The target was a betaproteobacterial protein containing HipA N-terminal subdomain 1, possibly represented here by a single domain. Its site was a mostly helical surface mixing acidic and hydrophobic side chains, with a loop alongside.

Target sequence: MTQHYYPTEHQGKPATIMMGWDRPLQGFFMVIEDGQNRGKYIYSNLDDPELIQFGGLPPCLDPFLAKLEALGLSVPDVMLDAIELDAALNEGNRRVEYNRDGSVKPQENKSAGR

Starting nanobody (VHH): QVQLQESGGGLVQAGGSLRLSCAASGRTFSFKIMGWFRQAPGKEREFVTAITWRVGITNYADSVKGRFTISRDNAKNTAYLQMNSLKPEDTAVYYCAGWPIPVKRAEQFGGYWGQGTQVTVSS

Every structure described here, and every gain, loss or lack of change, was a computational estimate rather than a measurement. Numbering is sequential along each chain, not by an antibody scheme.

At the start, the binder's CDR2 surrounded target D81, with a hydrogen bond from T52, backbone hydrogen bonds involving R54 and V55, and a salt bridge from R54. In CDR1, K32 paired with target E84, and I33 lay against target E84, L85 and A88. Binder F47 and N59 met target L89, while W99 and F109 of CDR3 reached target A88 and P59, respectively.

Trial 1 combined A50->K, R54->D and G56->F and was computed to be strongly unfavorable. No reliable pose emerged. Binder R54 had paired with target D81, so an aspartate there plausibly turned attraction into repulsion, though the added bulk at 50 and 56 could also have interfered.

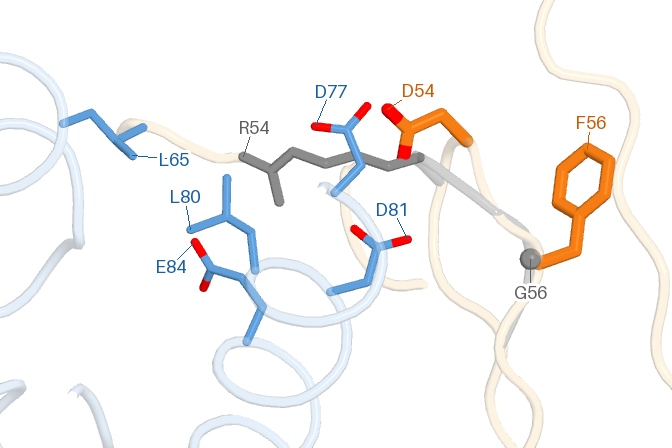
R54->D and G56->F laid onto the earlier pose near target D77, L80 and D81, with old side chains gray, new ones orange and target residues blue. Only one of the repeated predictions is pictured each time, with dashes for its possible hydrogen bonds; a bond that most other predictions lack is treated as absent in the text.

In trial 2, I33->M with R105->G was computed to be strongly unfavorable. Methionine kept isoleucine's contacts with target L85 and A88 but lost E84, and target L85 rested against binder N59 instead of T52. Position 105 made no stable contact either way. The branched isoleucine may have fitted the helix better, but neither mutation was isolated.

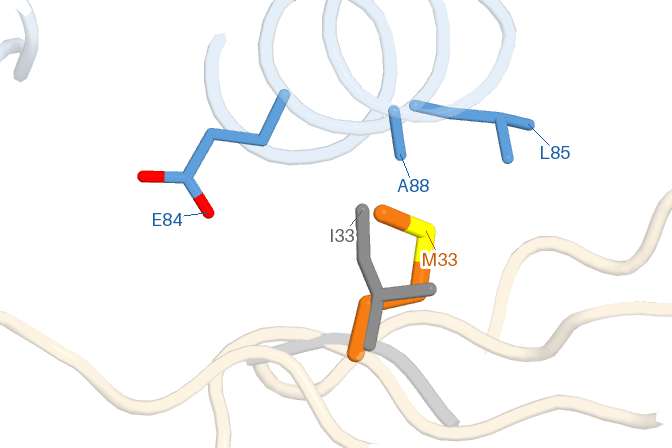
I33->M beside target E84, L85 and A88.

Trial 3 paired G56->N with E107->P and was computed to be favorable. Binder position 56 still only grazed target D81, and 107 had no stable contact, but the pose shifted and binder R54 gained a salt bridge to target E84. The benefit may have been indirect, through loop shape. Both mutations were carried into the incumbent, the best design so far.

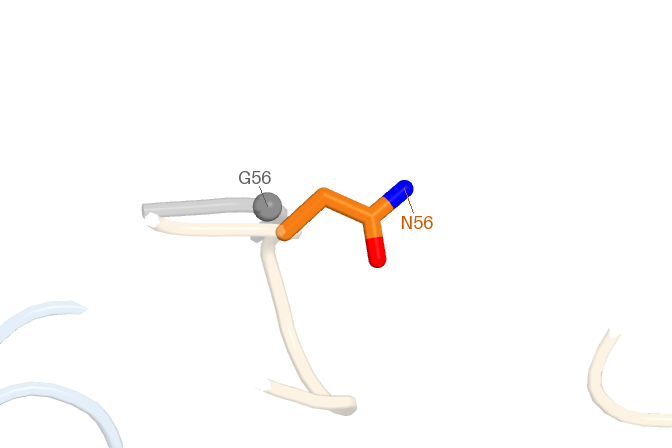
G56->N, with no target residue near enough to be drawn.

V55->I, T58->N and K104->Y, in trial 4, were computed to be strongly unfavorable, and the binder could not be placed with confidence. Of the original residues, only V55 had engaged the target, at V78 and D81. That spot may have had little room for an extra carbon.

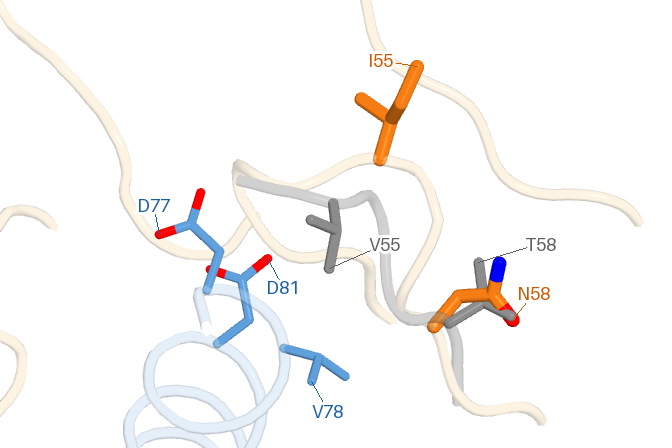
V55->I and T58->N laid onto the earlier pose near target D77, V78 and D81.

Trial 5 introduced K32->E, T52->Y and P107->T, a set computed to be strongly unfavorable. Its pose was uncertain. In the incumbent, K32 paired with target D62 and T52 hydrogen-bonded to target D81. Reversing the first residue's charge or putting a large ring at the second could each have disrupted the interface.

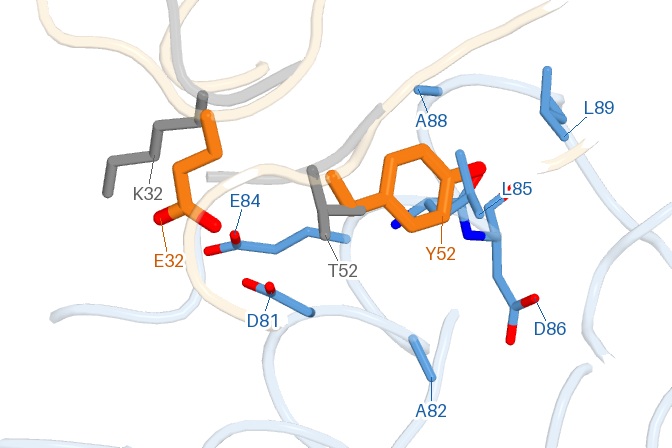
T52->Y and K32->E laid onto the earlier pose near target D81, E84 and L85.

For trial 6, V55->T with Q108->V was computed to be strongly unfavorable. Threonine stayed against target V78 and D81 and reached D77, with a side-chain hydrogen bond to D81 replacing the backbone one. Position 108 remained unengaged. However, the pose moved, breaking the links from binder K32 to target D62 and binder I33 to target A88, along with binder T52's hydrogen bond. These losses probably outweighed the new contacts.

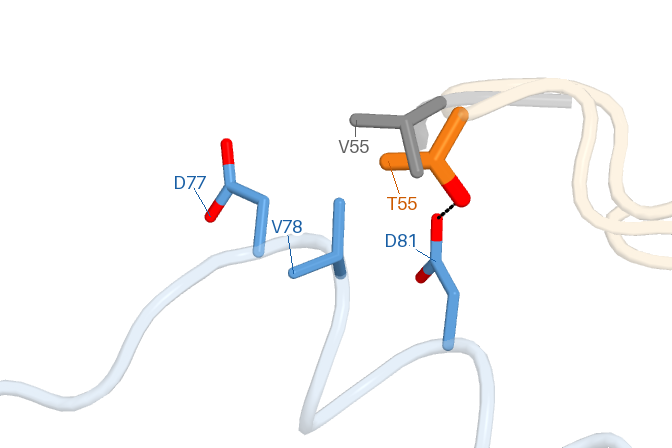
V55->T beside target D77, V78 and D81.

Trial 7, with T52->S, I101->A and K104->R, was computed to be strongly unfavorable and gave no dependable pose. Binder T52 had rested on target D81 and L85, whereas I101 only brushed target P59 and K104 had no stable partner. Serine retained a hydroxyl, so threonine's methyl group may have mattered too.

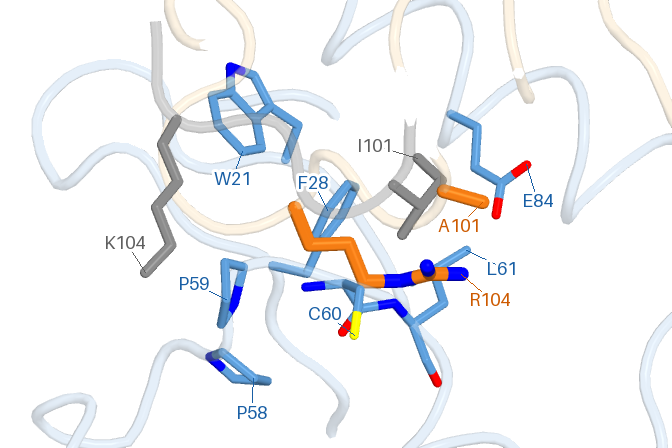
K104->R and I101->A laid onto the earlier pose near target W21, P59 and C60.

The trial 8 set of T52->H, N59->Q and P107->H was computed to be strongly unfavorable. No trustworthy complex resulted. Histidine may have been too large for threonine's place against target D81 and L85, and lengthening binder N59 could have disturbed its contact with target L89.

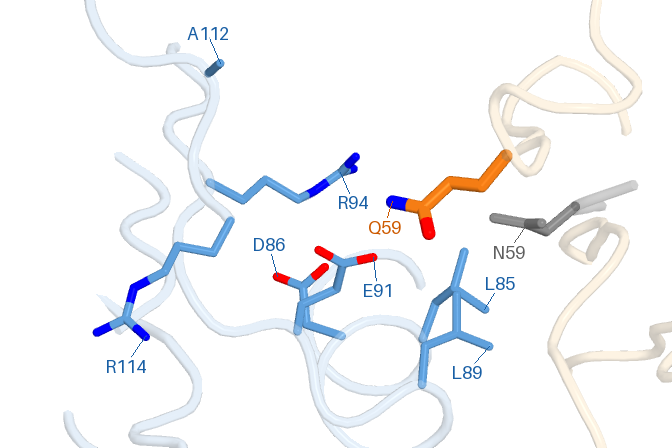
N59->Q with target L85, D86 and L89.

Trial 9 made N56->S and W99->Y, which were computed to be neutral and were not kept. Serine grazed target D81 as asparagine had. In a shifted pose, tyrosine preserved tryptophan's contact with target A88 and added A87, suggesting that either aromatic side chain could cover this alanine patch.

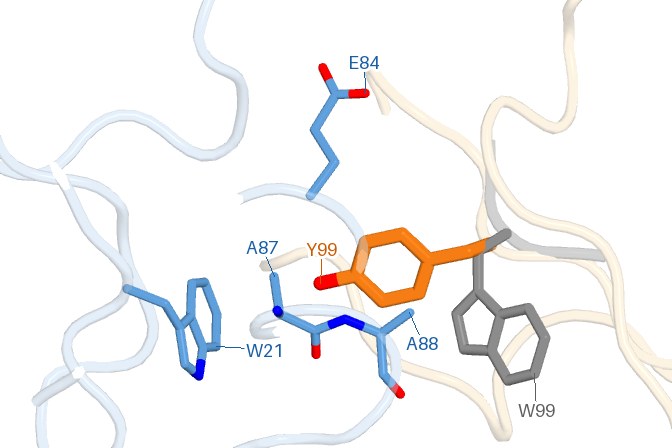
W99->Y beside target W21, E84, A87 and A88.

In trial 10, R54->P, I57->P and N59->E were computed to be strongly unfavorable, leaving the pose unresolved. Binder R54 had bridged target D81 and E84, I57 had covered target V78, D81 and A82, and N59 had met target L89. Proline lacks both a charge and a backbone NH, and two of them probably distorted CDR2.

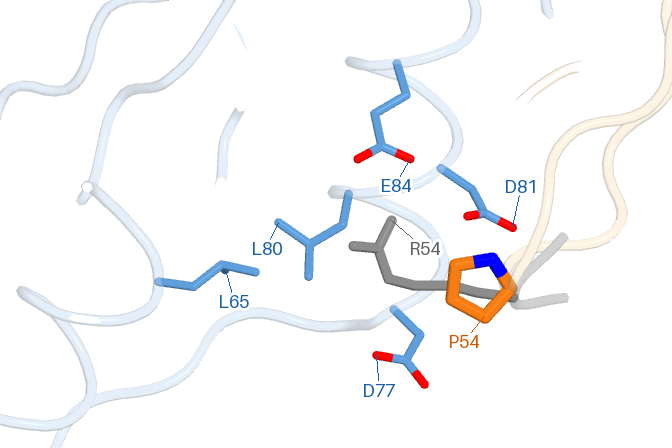
R54->P laid onto the earlier pose near target D77, D81 and E84.

Trial 11 joined N56->D to P102->N and was computed to be unfavorable. Position 56 lost its slight contact with target D81, and 102 left target P59 and C60. As the pose shifted, binder K104 replaced K32 as the partner of target D62, and binder A106 met target W21 and P59. Binder I33 and W99 both lost target A88, suggesting that the new contacts were a poor trade for coverage of the helix.

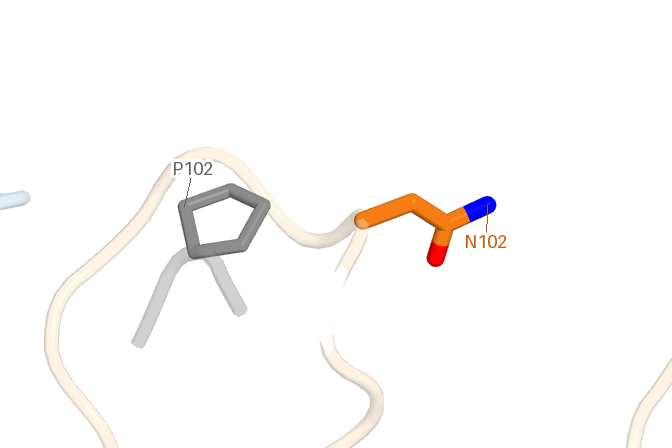
P102->N, with the old binder laid onto the new pose and no target residue near enough to be drawn.

K32->D and P102->T, in trial 12, were computed to be strongly unfavorable, with no reliable placement. Aspartate may have been repelled by target D62, the lysine's former partner. Threonine also removed the rigid ring that had rested on target P59 and C60.

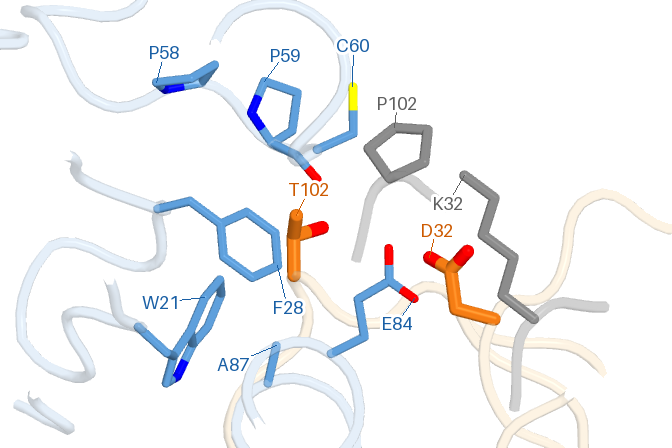
P102->T and K32->D laid onto the earlier pose near target P59, C60 and E84.

Trial 13 tested W53->L, K104->S and A106->Q and was computed to be neutral, so the incumbent stayed. Tryptophan had only skimmed target D81 and E84, and leucine skimmed D81 in a shifted pose. Binder positions 104 and 106 had no lasting contact before or after, consistent with a peripheral role for all three.

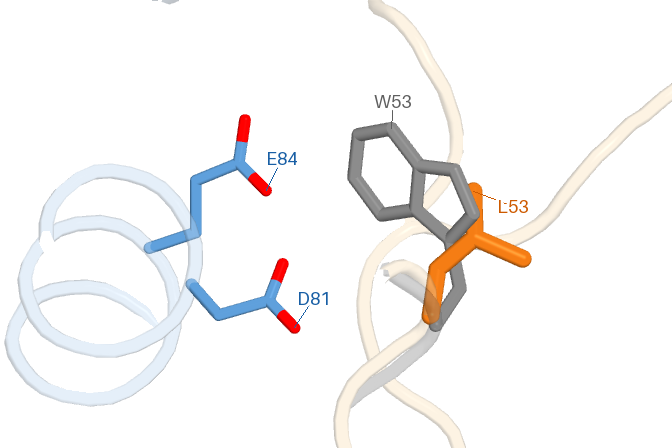
W53->L beside target D81 and E84.

In trial 14, K32->H, I57->L and Q108->V were computed to be favorable. The pose shifted, and position 32 exchanged its salt bridge with target D62 for packing and a hydrogen bond with target E84. Leucine kept target D81 and A82 but released V78, while binder 108 stayed unengaged. Histidine's hold on the helix may have helped, though no single mutation could be credited. All three entered the incumbent.

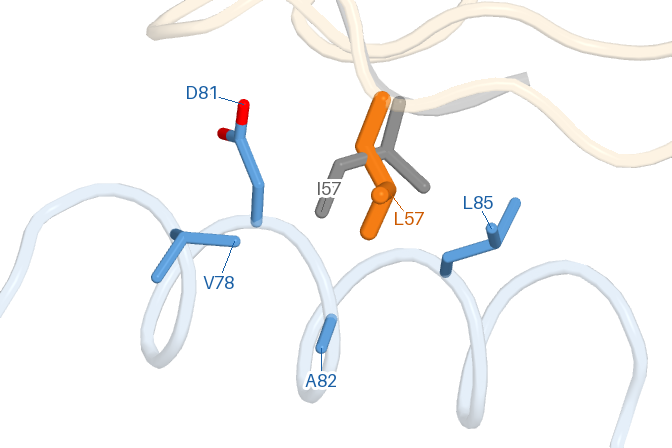
I57->L beside target V78, D81, A82 and L85.

Trial 15 brought S30->I, V55->T and V103->T, together computed to be strongly unfavorable. Contacts at 30 and 103 were unchanged, and T55 added a hydrogen bond to target D81. In the altered pose, binder P102 and P107 gained contacts with target C60 and P59, but T52 lost target L85 and R54 lost its backbone bond to target D81. The extra hydroxyl may have unsettled the existing network.

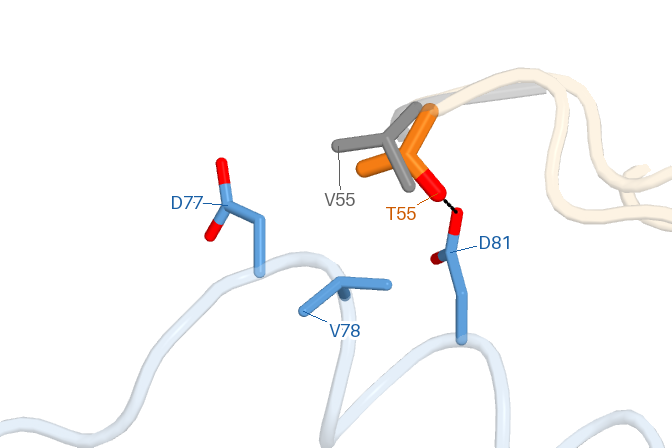
V55->T with target D77, V78 and D81.

V55->T with R105->G, in trial 16, was computed to be unfavorable. Threonine added a hydrogen bond to target D81 but lost valine's packing against it. Glycine gave up a faint contact with target P59, and binder P102 reached target C60 as the pose moved. Position 55 appeared to suit a nonpolar side chain, although threonine was never tested alone.

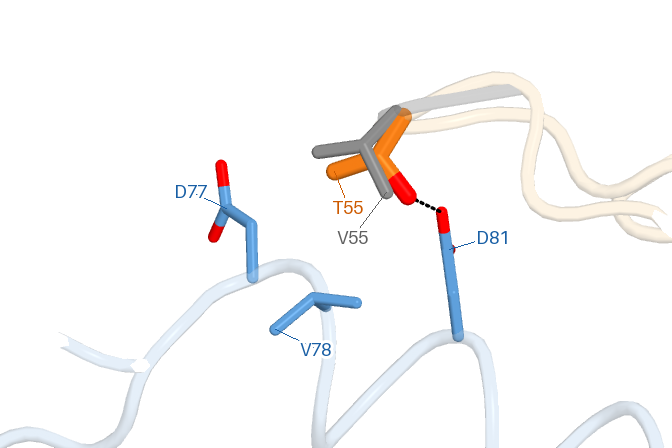
V55->T near target D77, V78 and D81.

Trial 17, N59->D plus A106->G, was computed to be neutral and was not carried forward. By then binder N59 only brushed target L85 and L89, as did aspartate, and glycine lost just a marginal contact with target Q26. Neither side chain seemed to contribute much.

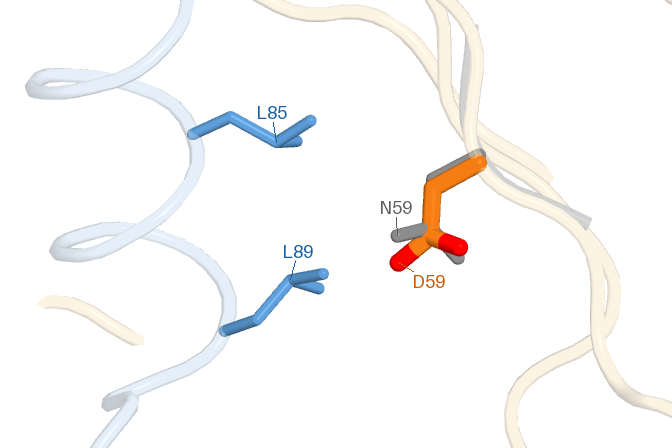
N59->D beside target L85 and L89.

In trial 18, H32->N, R54->Y and P102->K were computed to be strongly unfavorable and yielded no credible pose. Tyrosine could not reproduce arginine's salt bridges to target D81 and E84, and asparagine may not have matched histidine's fit against target E84. Binder P102 had no stable contact in this incumbent.

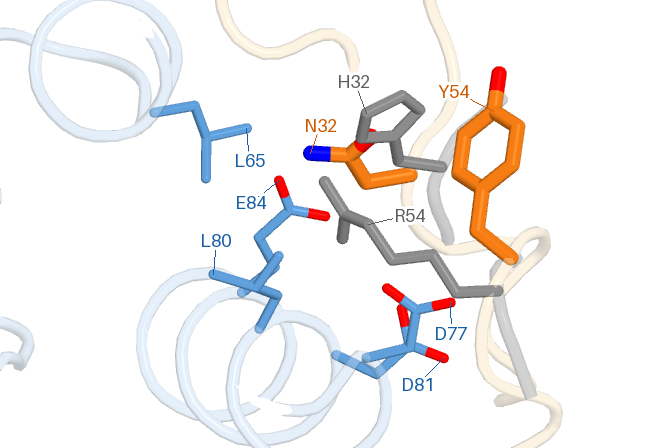
R54->Y and H32->N laid onto the earlier pose near target D77, D81 and E84.

Trial 19 combined T52->V, A106->R and V108->Y and was computed to be strongly unfavorable, with an uncertain pose. Valine resembled threonine in shape but lacked the hydroxyl for bonding to target D81. Binder A106 had only grazed target Q26 and V108 had no stable contact, though bulk at either could also have hurt.

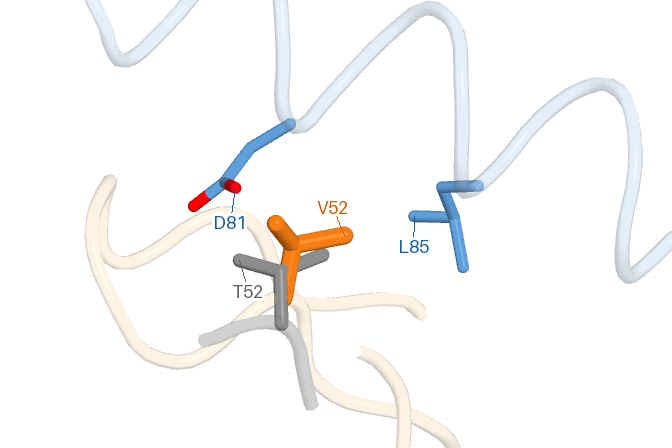
T52->V laid onto the earlier pose near target D81 and L85.

The best design overall came from trial 14 and carried K32->H, G56->N, I57->L, E107->P and Q108->V. It was computed to be far more favorable than the start, with a confidently predicted interface.

Final nanobody: QVQLQESGGGLVQAGGSLRLSCAASGRTFSFHIMGWFRQAPGKEREFVTAITWRVNLTNYADSVKGRFTISRDNAKNTAYLQMNSLKPEDTAVYYCAGWPIPVKRAPVFGGYWGQGTQVTVSS

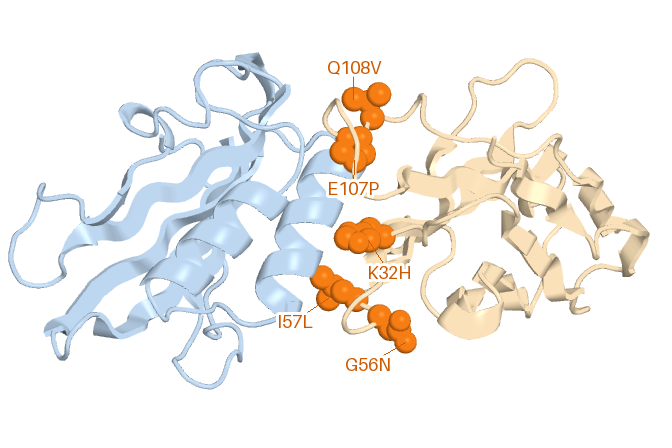
The whole final complex, with the target pale blue, the binder pale orange and side chains that differ from the start as orange spheres.

The predictions favored a binder whose CDR2 enclosed target D81. That meant a small, branched, hydroxyl-bearing T52, a positive R54 reaching target D81 and E84, a compact nonpolar V55 against target V78, and an aliphatic leucine or isoleucine at 57. Further along the helix, they favored hydrogen bonding from binder H32 to target E84, branched I33 against target L85 and A88, and an aromatic residue at binder 99 over target A88. Binder F47 and F109 covered target L89 but were never varied.

The predictions disfavored designs with acidic residues at binder 32 or 54, prolines at 54 and 57, or any tested replacement of T52, V55 or P102, although each of these came with other mutations. Binder positions 53, 56, 59, 104 and 106 tolerated some substitutions. Overall, preserving the network around target D81 and the hydrophobic cover of the helix was predicted to matter more than adding a hydrogen bond or reaching for the neighboring loop.